Designing a minibinder against the UPF0235 protein IPM54_15470

The target was IPM54_15470, a UPF0235 family protein from Polyangiaceae, and the sequence used may represent a single domain of it.

Target sequence: MSQPPNSLPGEWDRLEVSERAGAVRFSVHVRPRSSRSAIIGVRDGSLDVALTSPPAEGAANDELRKLLARAFEVTRRDVNIIVGLASRSKLIEINGITPALVRELLSKAKR

The starting binder was a helical miniprotein of 71 residues: MSKKEKEFAKKYGHLSPDELFEVLSKIIHLMNEEEFQELVKFLNEKSPSEKMKRDIIRIGLKYDKYLEEKQ

The site lay across several strands of the target and their adjoining loops. It combined a hydrophobic patch of Ile82, Val83 and Leu91 with the basic residues Arg20 and Arg25, the acidic loop residues Glu16 and Asp44, and a scattering of serines. The binder approached it with its second and third helices and the loop between them. Each step applied one or more swaps to the best design so far, called the template. All structures and effects on binding were computed, and none was measured.

Step 1. Glu33Phe and Phe36Tyr were made together in the binder's third helix. Glu33 had formed salt bridges with the target's Arg20 and Arg25, while Phe36 had rested against the target's Arg25, Ile82 and Leu91. The variant was predicted to bind far worse. It could not be placed reliably on the target, so there were no new contacts to inspect. Removing a charge partner for the arginines and bringing a hydroxyl up to hydrophobic side chains could each have been costly, but the effects could not be separated.

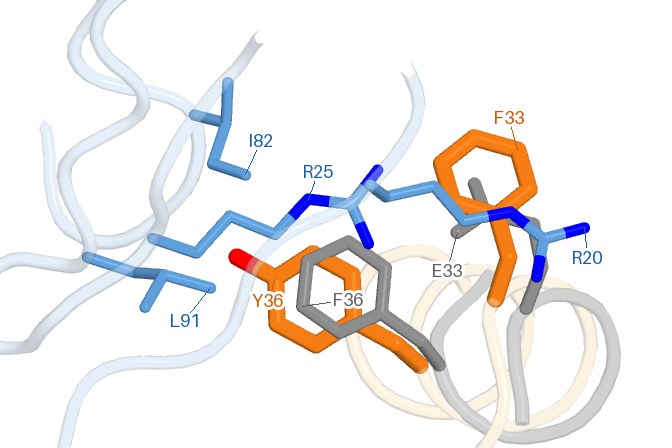
Glu33Phe and Phe36Tyr overlaid on the template's pose near target Arg20, Arg25, Ile82 and Leu91, with old side chains in gray, new ones in orange and target residues in blue. These views use one predicted model apiece and draw its polar contacts as dashes; the description keeps to bonds found in a majority of the models.

Step 2. Arg58Lys altered a residue in the fourth helix that had no lasting contact with the target. Predicted binding was essentially unchanged, and the starting design remained the template. The lysine also stayed clear of the target, as might be expected of a charge-preserving swap outside the interface.

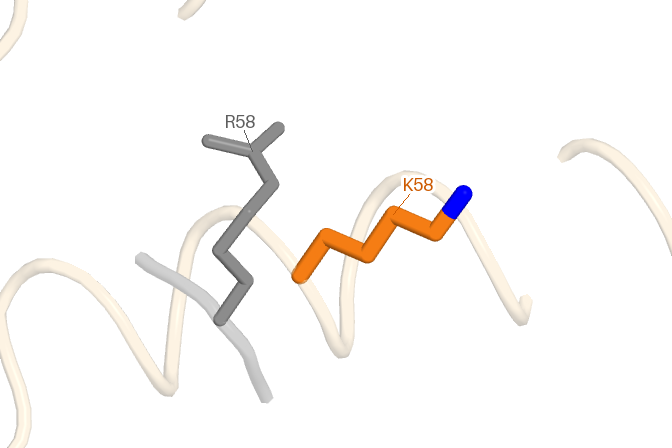
Arg58Lys, with no target residue near enough to be drawn.

Step 3. Ser25Arg replaced a small residue in the second helix that had only grazed the target's Ser27 and Ser46. This design was predicted to bind better and became the template. The binder's new Arg25 made a salt bridge with target Asp44 and hydrogen bonds to the Asp44 backbone and to Ser46. Next door, binder Lys26 picked up salt bridges with target Glu16 and Asp44. The long side chain, with its guanidinium tip, probably reached an acidic loop that serine was too short to use.

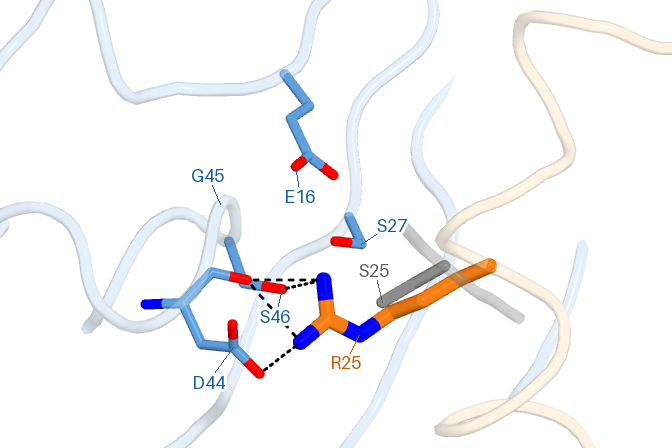
Ser25Arg with target Glu16, Ser27, Asp44, Gly45 and Ser46.

Step 4. Arg25Lys was paired with Phe36Leu. The binder's arginine had held target Asp44 and Ser46, and the phenylalanine had covered target Arg25, Ile82 and Leu91. The pair was predicted to bind much worse and was dropped. Lys25 kept only the hydrogen bond to Ser46, and binder Lys26 lost its hold on Glu16 and Asp44. Leu36 still touched the target's Arg25 but no longer reached Ile82 or Leu91. Both swaps preserved the general character of a residue while losing contacts, so either or both could have been responsible.

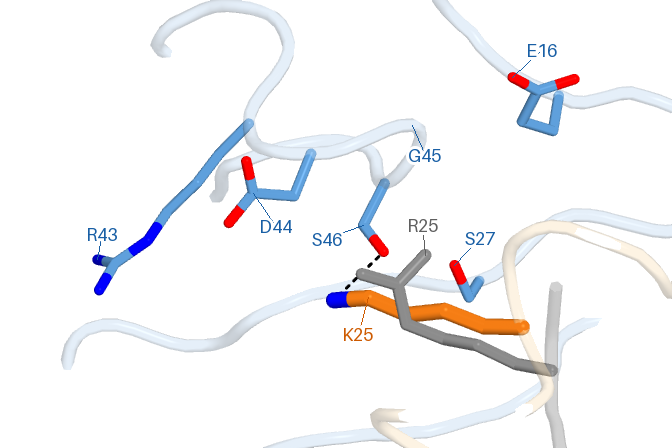
Arg25Lys with target Glu16, Ser27, Arg43, Asp44, Gly45 and Ser46.

Step 5. Phe36Gln came with Asp64Glu. The ring at position 36 had lain on target Arg25, Ile82 and Leu91, whereas Asp64, in the fourth helix, had no persistent partner on the target. Much worse binding was predicted, and the template stood. Gln36 hydrogen-bonded to target Ser18 and Arg25, and Glu64 stayed out of the interface. The binder also shifted, breaking the contacts of its Asp18 with target Ser87, its Phe21 with Ser27 and its Lys26 with Glu16. In this background, the new hydrogen bonds apparently did not make up for the lost packing and the displacement.

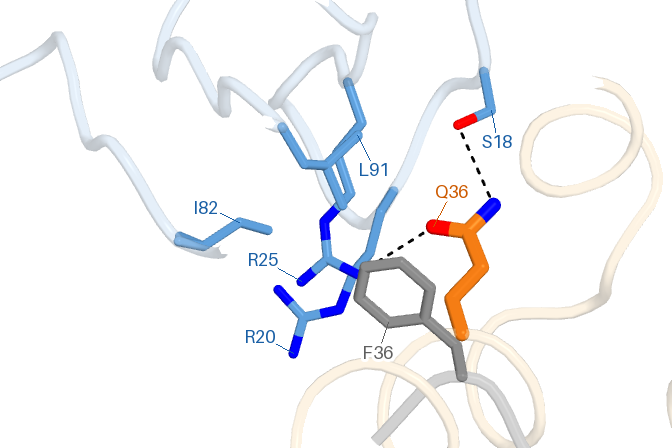
Phe36Gln with target Ser18, Arg20, Arg25, Ile82 and Leu91.

Step 6. Phe36Gln was made alone, again removing the ring that sat against target Arg25, Ile82 and Leu91. It was predicted to bind far worse and was not kept. No dependable binding mode emerged. The glutamine was therefore enough to do the damage on this template, plausibly because the binder relied on the phenylalanine to seat its third helix.

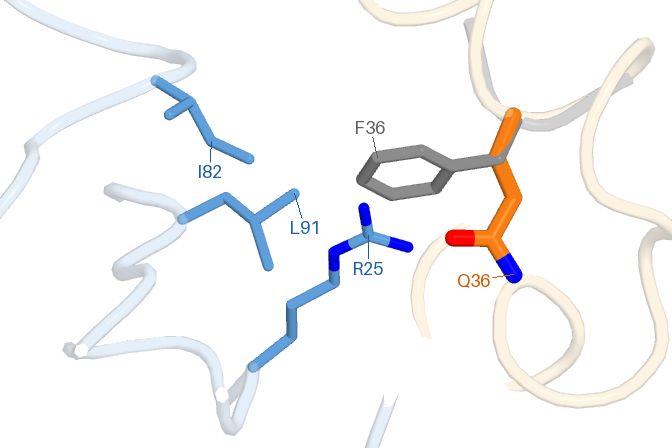
Phe36Gln overlaid on the template's pose, with target Arg25, Ile82 and Leu91.

Step 7. Arg25Gln exchanged the binder's partner for target Asp44 and Ser46 for a neutral polar residue. The result was predicted to bind worse, so the arginine stayed. Gln25 retained the hydrogen bond to Ser46 but let go of Asp44. Binder Lys26 lost Glu16 and the Asp44 backbone, and Phe21 lost Ser27. Lysine had likewise kept only Ser46 despite its charge, which suggested that the reach and shape of the guanidinium mattered as well.

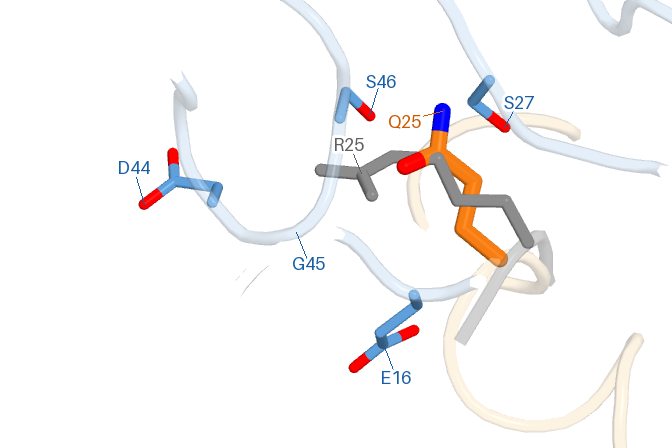
Arg25Gln with target Glu16, Ser27, Asp44, Gly45 and Ser46.

Step 8. Lys26Arg was combined with Phe36Gln. Lys26, in the loop after the second helix, had formed salt bridges with target Glu16 and Asp44 and a hydrogen bond to the Asp44 backbone, while Phe36 had packed against target Arg25, Ile82 and Leu91. The combination was predicted to bind much worse and was discarded. Its position on the target was uncertain. Since Phe36Gln alone had behaved the same way, this said little about Arg26, except that it did not compensate here.

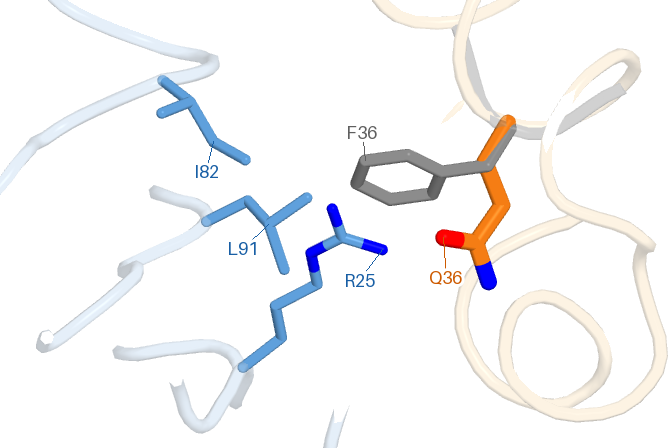
Phe36Gln overlaid on the template's pose, next to target Arg25, Ile82 and Leu91.

Step 9. Phe21Tyr added a hydroxyl to a ring in the second helix that lay against target Ser27, Val83, Ser89, Lys90 and Leu91. The variant was predicted to bind about as well as the template, which was retained. Tyr21 kept the packing on Val83, Ser89, Lys90 and Leu91 and made a hydrogen bond to Ser27. The ring seemed to do the work, with the new bond perhaps only repaying the cost of taking a hydroxyl out of water.

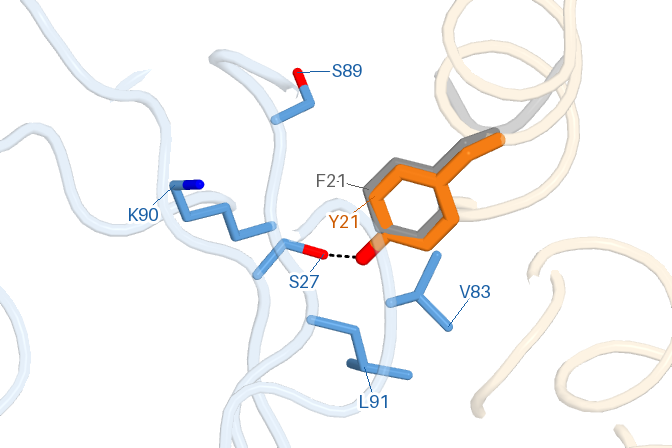
Phe21Tyr with target Ser27, Val83, Ser89, Lys90 and Leu91.

Step 10. Lys26Arg and Arg58Lys were introduced together. Lys26 had engaged target Glu16 and Asp44, and Arg58 had been outside the interface. The design was predicted to bind better, and both swaps were carried into the new template. Arg26 lay against Glu16 and Asp44, with a salt bridge to the former and a hydrogen bond to the backbone of the latter. Binder Lys70 gained a salt bridge with Glu16, while Lys58 remained out of contact. There were losses too: binder Asp18 released Ser87, Phe21 left Ser27, and neither Arg25 nor Arg26 now made a salt bridge with Asp44. Arg58Lys alone had made no difference on the starting design, so the broader contact of Arg26 was the likelier cause, although that swap was never tested by itself.

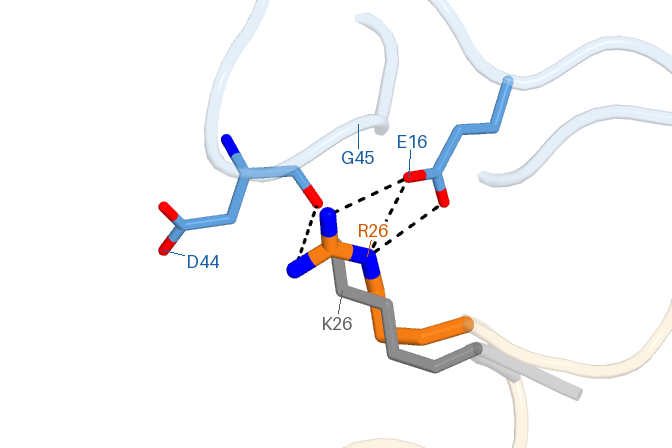
Lys26Arg with target Glu16, Asp44 and Gly45.

Step 11. Phe21Thr and Arg25His both changed the second helix. Phe21 had covered target Val83, Ser89, Lys90 and Leu91, and binder Arg25 had hydrogen-bonded to the backbone of Asp44. Far worse binding was predicted, and neither swap was kept. Thr21 touched only Ser89. His25 preserved the backbone hydrogen bond and binder Val40 gained contact with Ile82, but Arg26 came away from Glu16 and the Asp44 backbone. Threonine was probably too small to cover the surface the ring had occupied, though the histidine may have shared the blame.

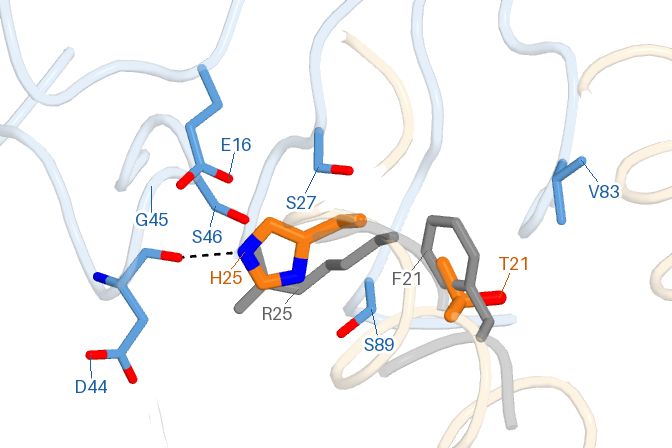
Phe21Thr and Arg25His with target Glu16, Ser27, Asp44, Gly45, Ser46, Val83 and Ser89.

Step 12. Gln37Leu and Leu43Lys were made in the third helix, where Gln37 had just brushed the target's Arg25 and Leu43 had packed against Val83. This variant was predicted to bind far worse, leaving the template as it was. No trustworthy complex was obtained. Putting a charge in place of a hydrophobic partner for Val83 was the more obvious liability, but Leu37 could not be ruled out.

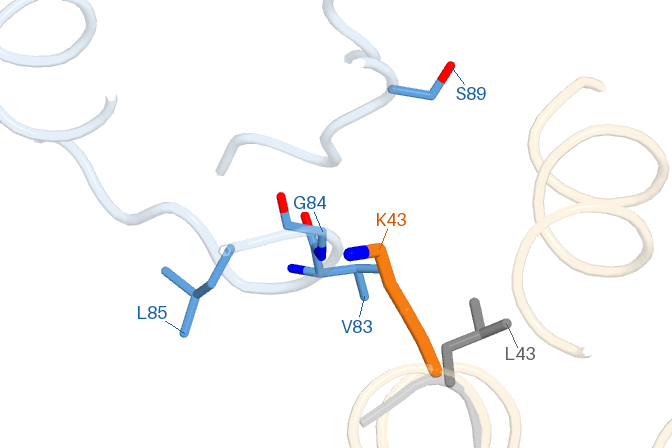
Leu43Lys overlaid on the template's pose, with target Val83, Gly84, Leu85 and Ser89.

Step 13. Phe21Met put a flexible hydrophobic chain in place of the ring that contacted target Val83, Ser89, Lys90 and Leu91. On its own, this swap was predicted to make binding much worse, and it was rejected. Met21 reached Val83 and Leu91 but not Ser89 or Lys90. Binder Asp18 regained its hydrogen bond to Ser87, while Arg26 again lost Glu16 and the Asp44 backbone. Taken with the tyrosine and threonine variants, this suggested that hydrophobicity was not enough, and that a broad, flat ring helped position the neighbouring loop.

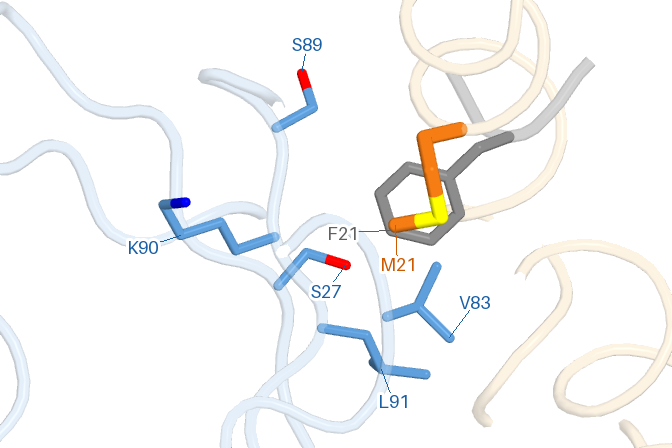
Phe21Met with target Ser27, Val83, Ser89, Lys90 and Leu91.

Step 14. Lys3Glu reversed a charge in the first helix, at a residue with no regular target contact. The variant was predicted to bind much as before and was not adopted. Glu3 made no lasting contact either, so the position was presumably too remote for its charge to matter.

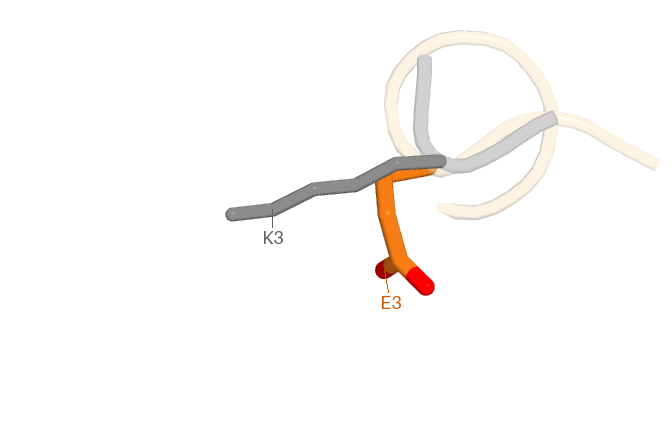
Lys3Glu, with no target residue within drawing distance.

Step 15. Phe36Gln and Asp64Glu were applied to the template that now carried Arg26 and Lys58. Phe36 had still been packing on target Arg25, Ile82 and Leu91, and Asp64 had remained away from the target. The design was predicted to bind better and took over as the template. Gln36 hydrogen-bonded to target Ser18 and Arg25, and Glu64 had no steady partner. The binder's Arg25 recovered its hydrogen bond to Ser46 and Val40 packed against Ile82, although Glu33 lost its salt bridge to the target's Arg25. The same pair had been strongly unfavourable in step 5. Perhaps the contacts acquired in step 10 held the binder steady enough for the glutamine's hydrogen bonds to pay off, with Val40 covering part of the vacated surface. Arg26 had not sufficed in step 8, however, and the contacts did not reveal what Lys58 or Glu64 contributed.

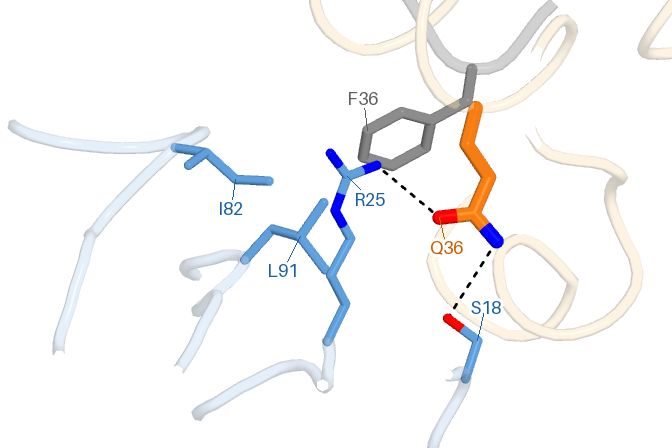
Phe36Gln with target Ser18, Arg25, Ile82 and Leu91.

Step 16. Leu24Phe, in the second helix, was paired with Asn32Ser, in the loop before the third. Neither original residue had been in steady contact with the target. Predicted binding hardly moved, and the template was unchanged. The replacements also stayed off the target, consistent with positions that lay close to interface residues in sequence but took no direct part in binding.

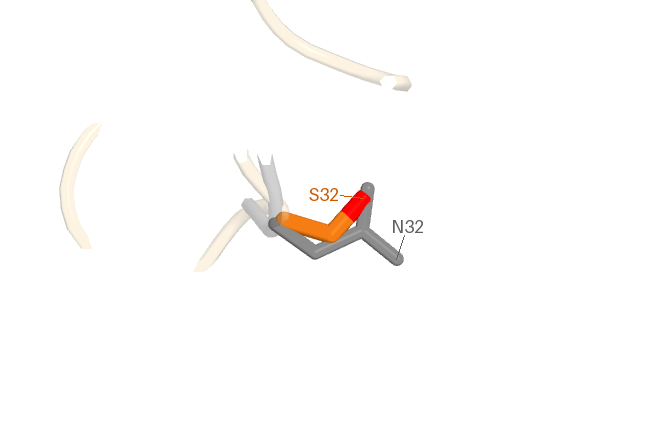
Asn32Ser, with no target residue close enough to appear.

Step 17. Gln36Lys and Lys70Ile were made together. Gln36 had hydrogen-bonded to target Ser18 and Arg25, and Lys70, at the end of the fourth helix, had formed a salt bridge with Glu16. The variant was predicted to bind far worse and was set aside. It found no well-defined position on the target. A lysine at 36 would have faced the like charge of the target's Arg25, and an isoleucine at 70 could not pair with Glu16, so both swaps were plausible causes.

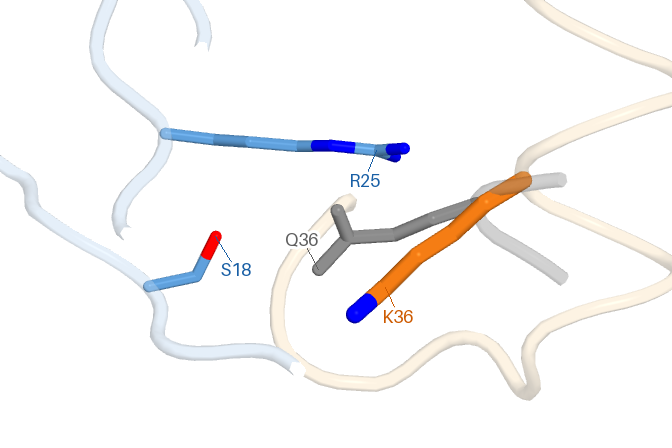
Gln36Lys with target Ser18 and Arg25.

The best design overall came from step 15 and carried Ser25Arg, Lys26Arg, Phe36Gln, Arg58Lys and Asp64Glu. It was predicted to bind far better than the starting design, with a confidently modelled interface.

Final sequence: MSKKEKEFAKKYGHLSPDELFEVLRRIIHLMNEEEQQELVKFLNEKSPSEKMKRDIIKIGLKYEKYLEEKQ

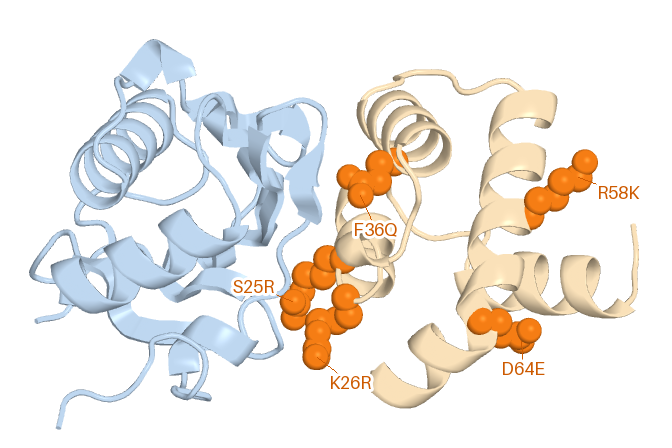
The final complex, with the target in pale blue, the binder in pale orange and the side chains that differ from the start as orange spheres.

For this target, the predictions favoured a binder that covered the hydrophobic patch while gripping the acidic loops beside it. Binder position 21 called for an aromatic ring, phenylalanine or tyrosine, over target Val83, Ser89, Lys90 and Leu91. Hydrophobic Ile28, Val40 and Leu43 completed the cover of Leu91, Ile82 and Val83. Arginine was preferred at binder position 25, reaching the Asp44 backbone and Ser46, and probably at 26, spanning Glu16 and Asp44, with Lys70 also pairing with Glu16. In the final model, binder Glu22 and Asn44 hydrogen-bonded to target Ser89 and the Ile82 backbone, His29 lay against Glu16 and Ser18, and Glu33 against Arg20, though none of these was tested singly.

Position 36 depended on its surroundings. Phenylalanine suited the earlier templates, while glutamine, bonded to target Ser18 and Arg25, was favoured only in the company of Arg26, Lys58 and Glu64. The predictions argued against a non-aromatic residue at 21 and against shortening or neutralizing the arginine at 25. Less certainly, since these swaps came in pairs, they discouraged lysine at 36 or 43 and the removal of charge at 33 or 70. Swaps confined to residues off the interface made little predicted difference.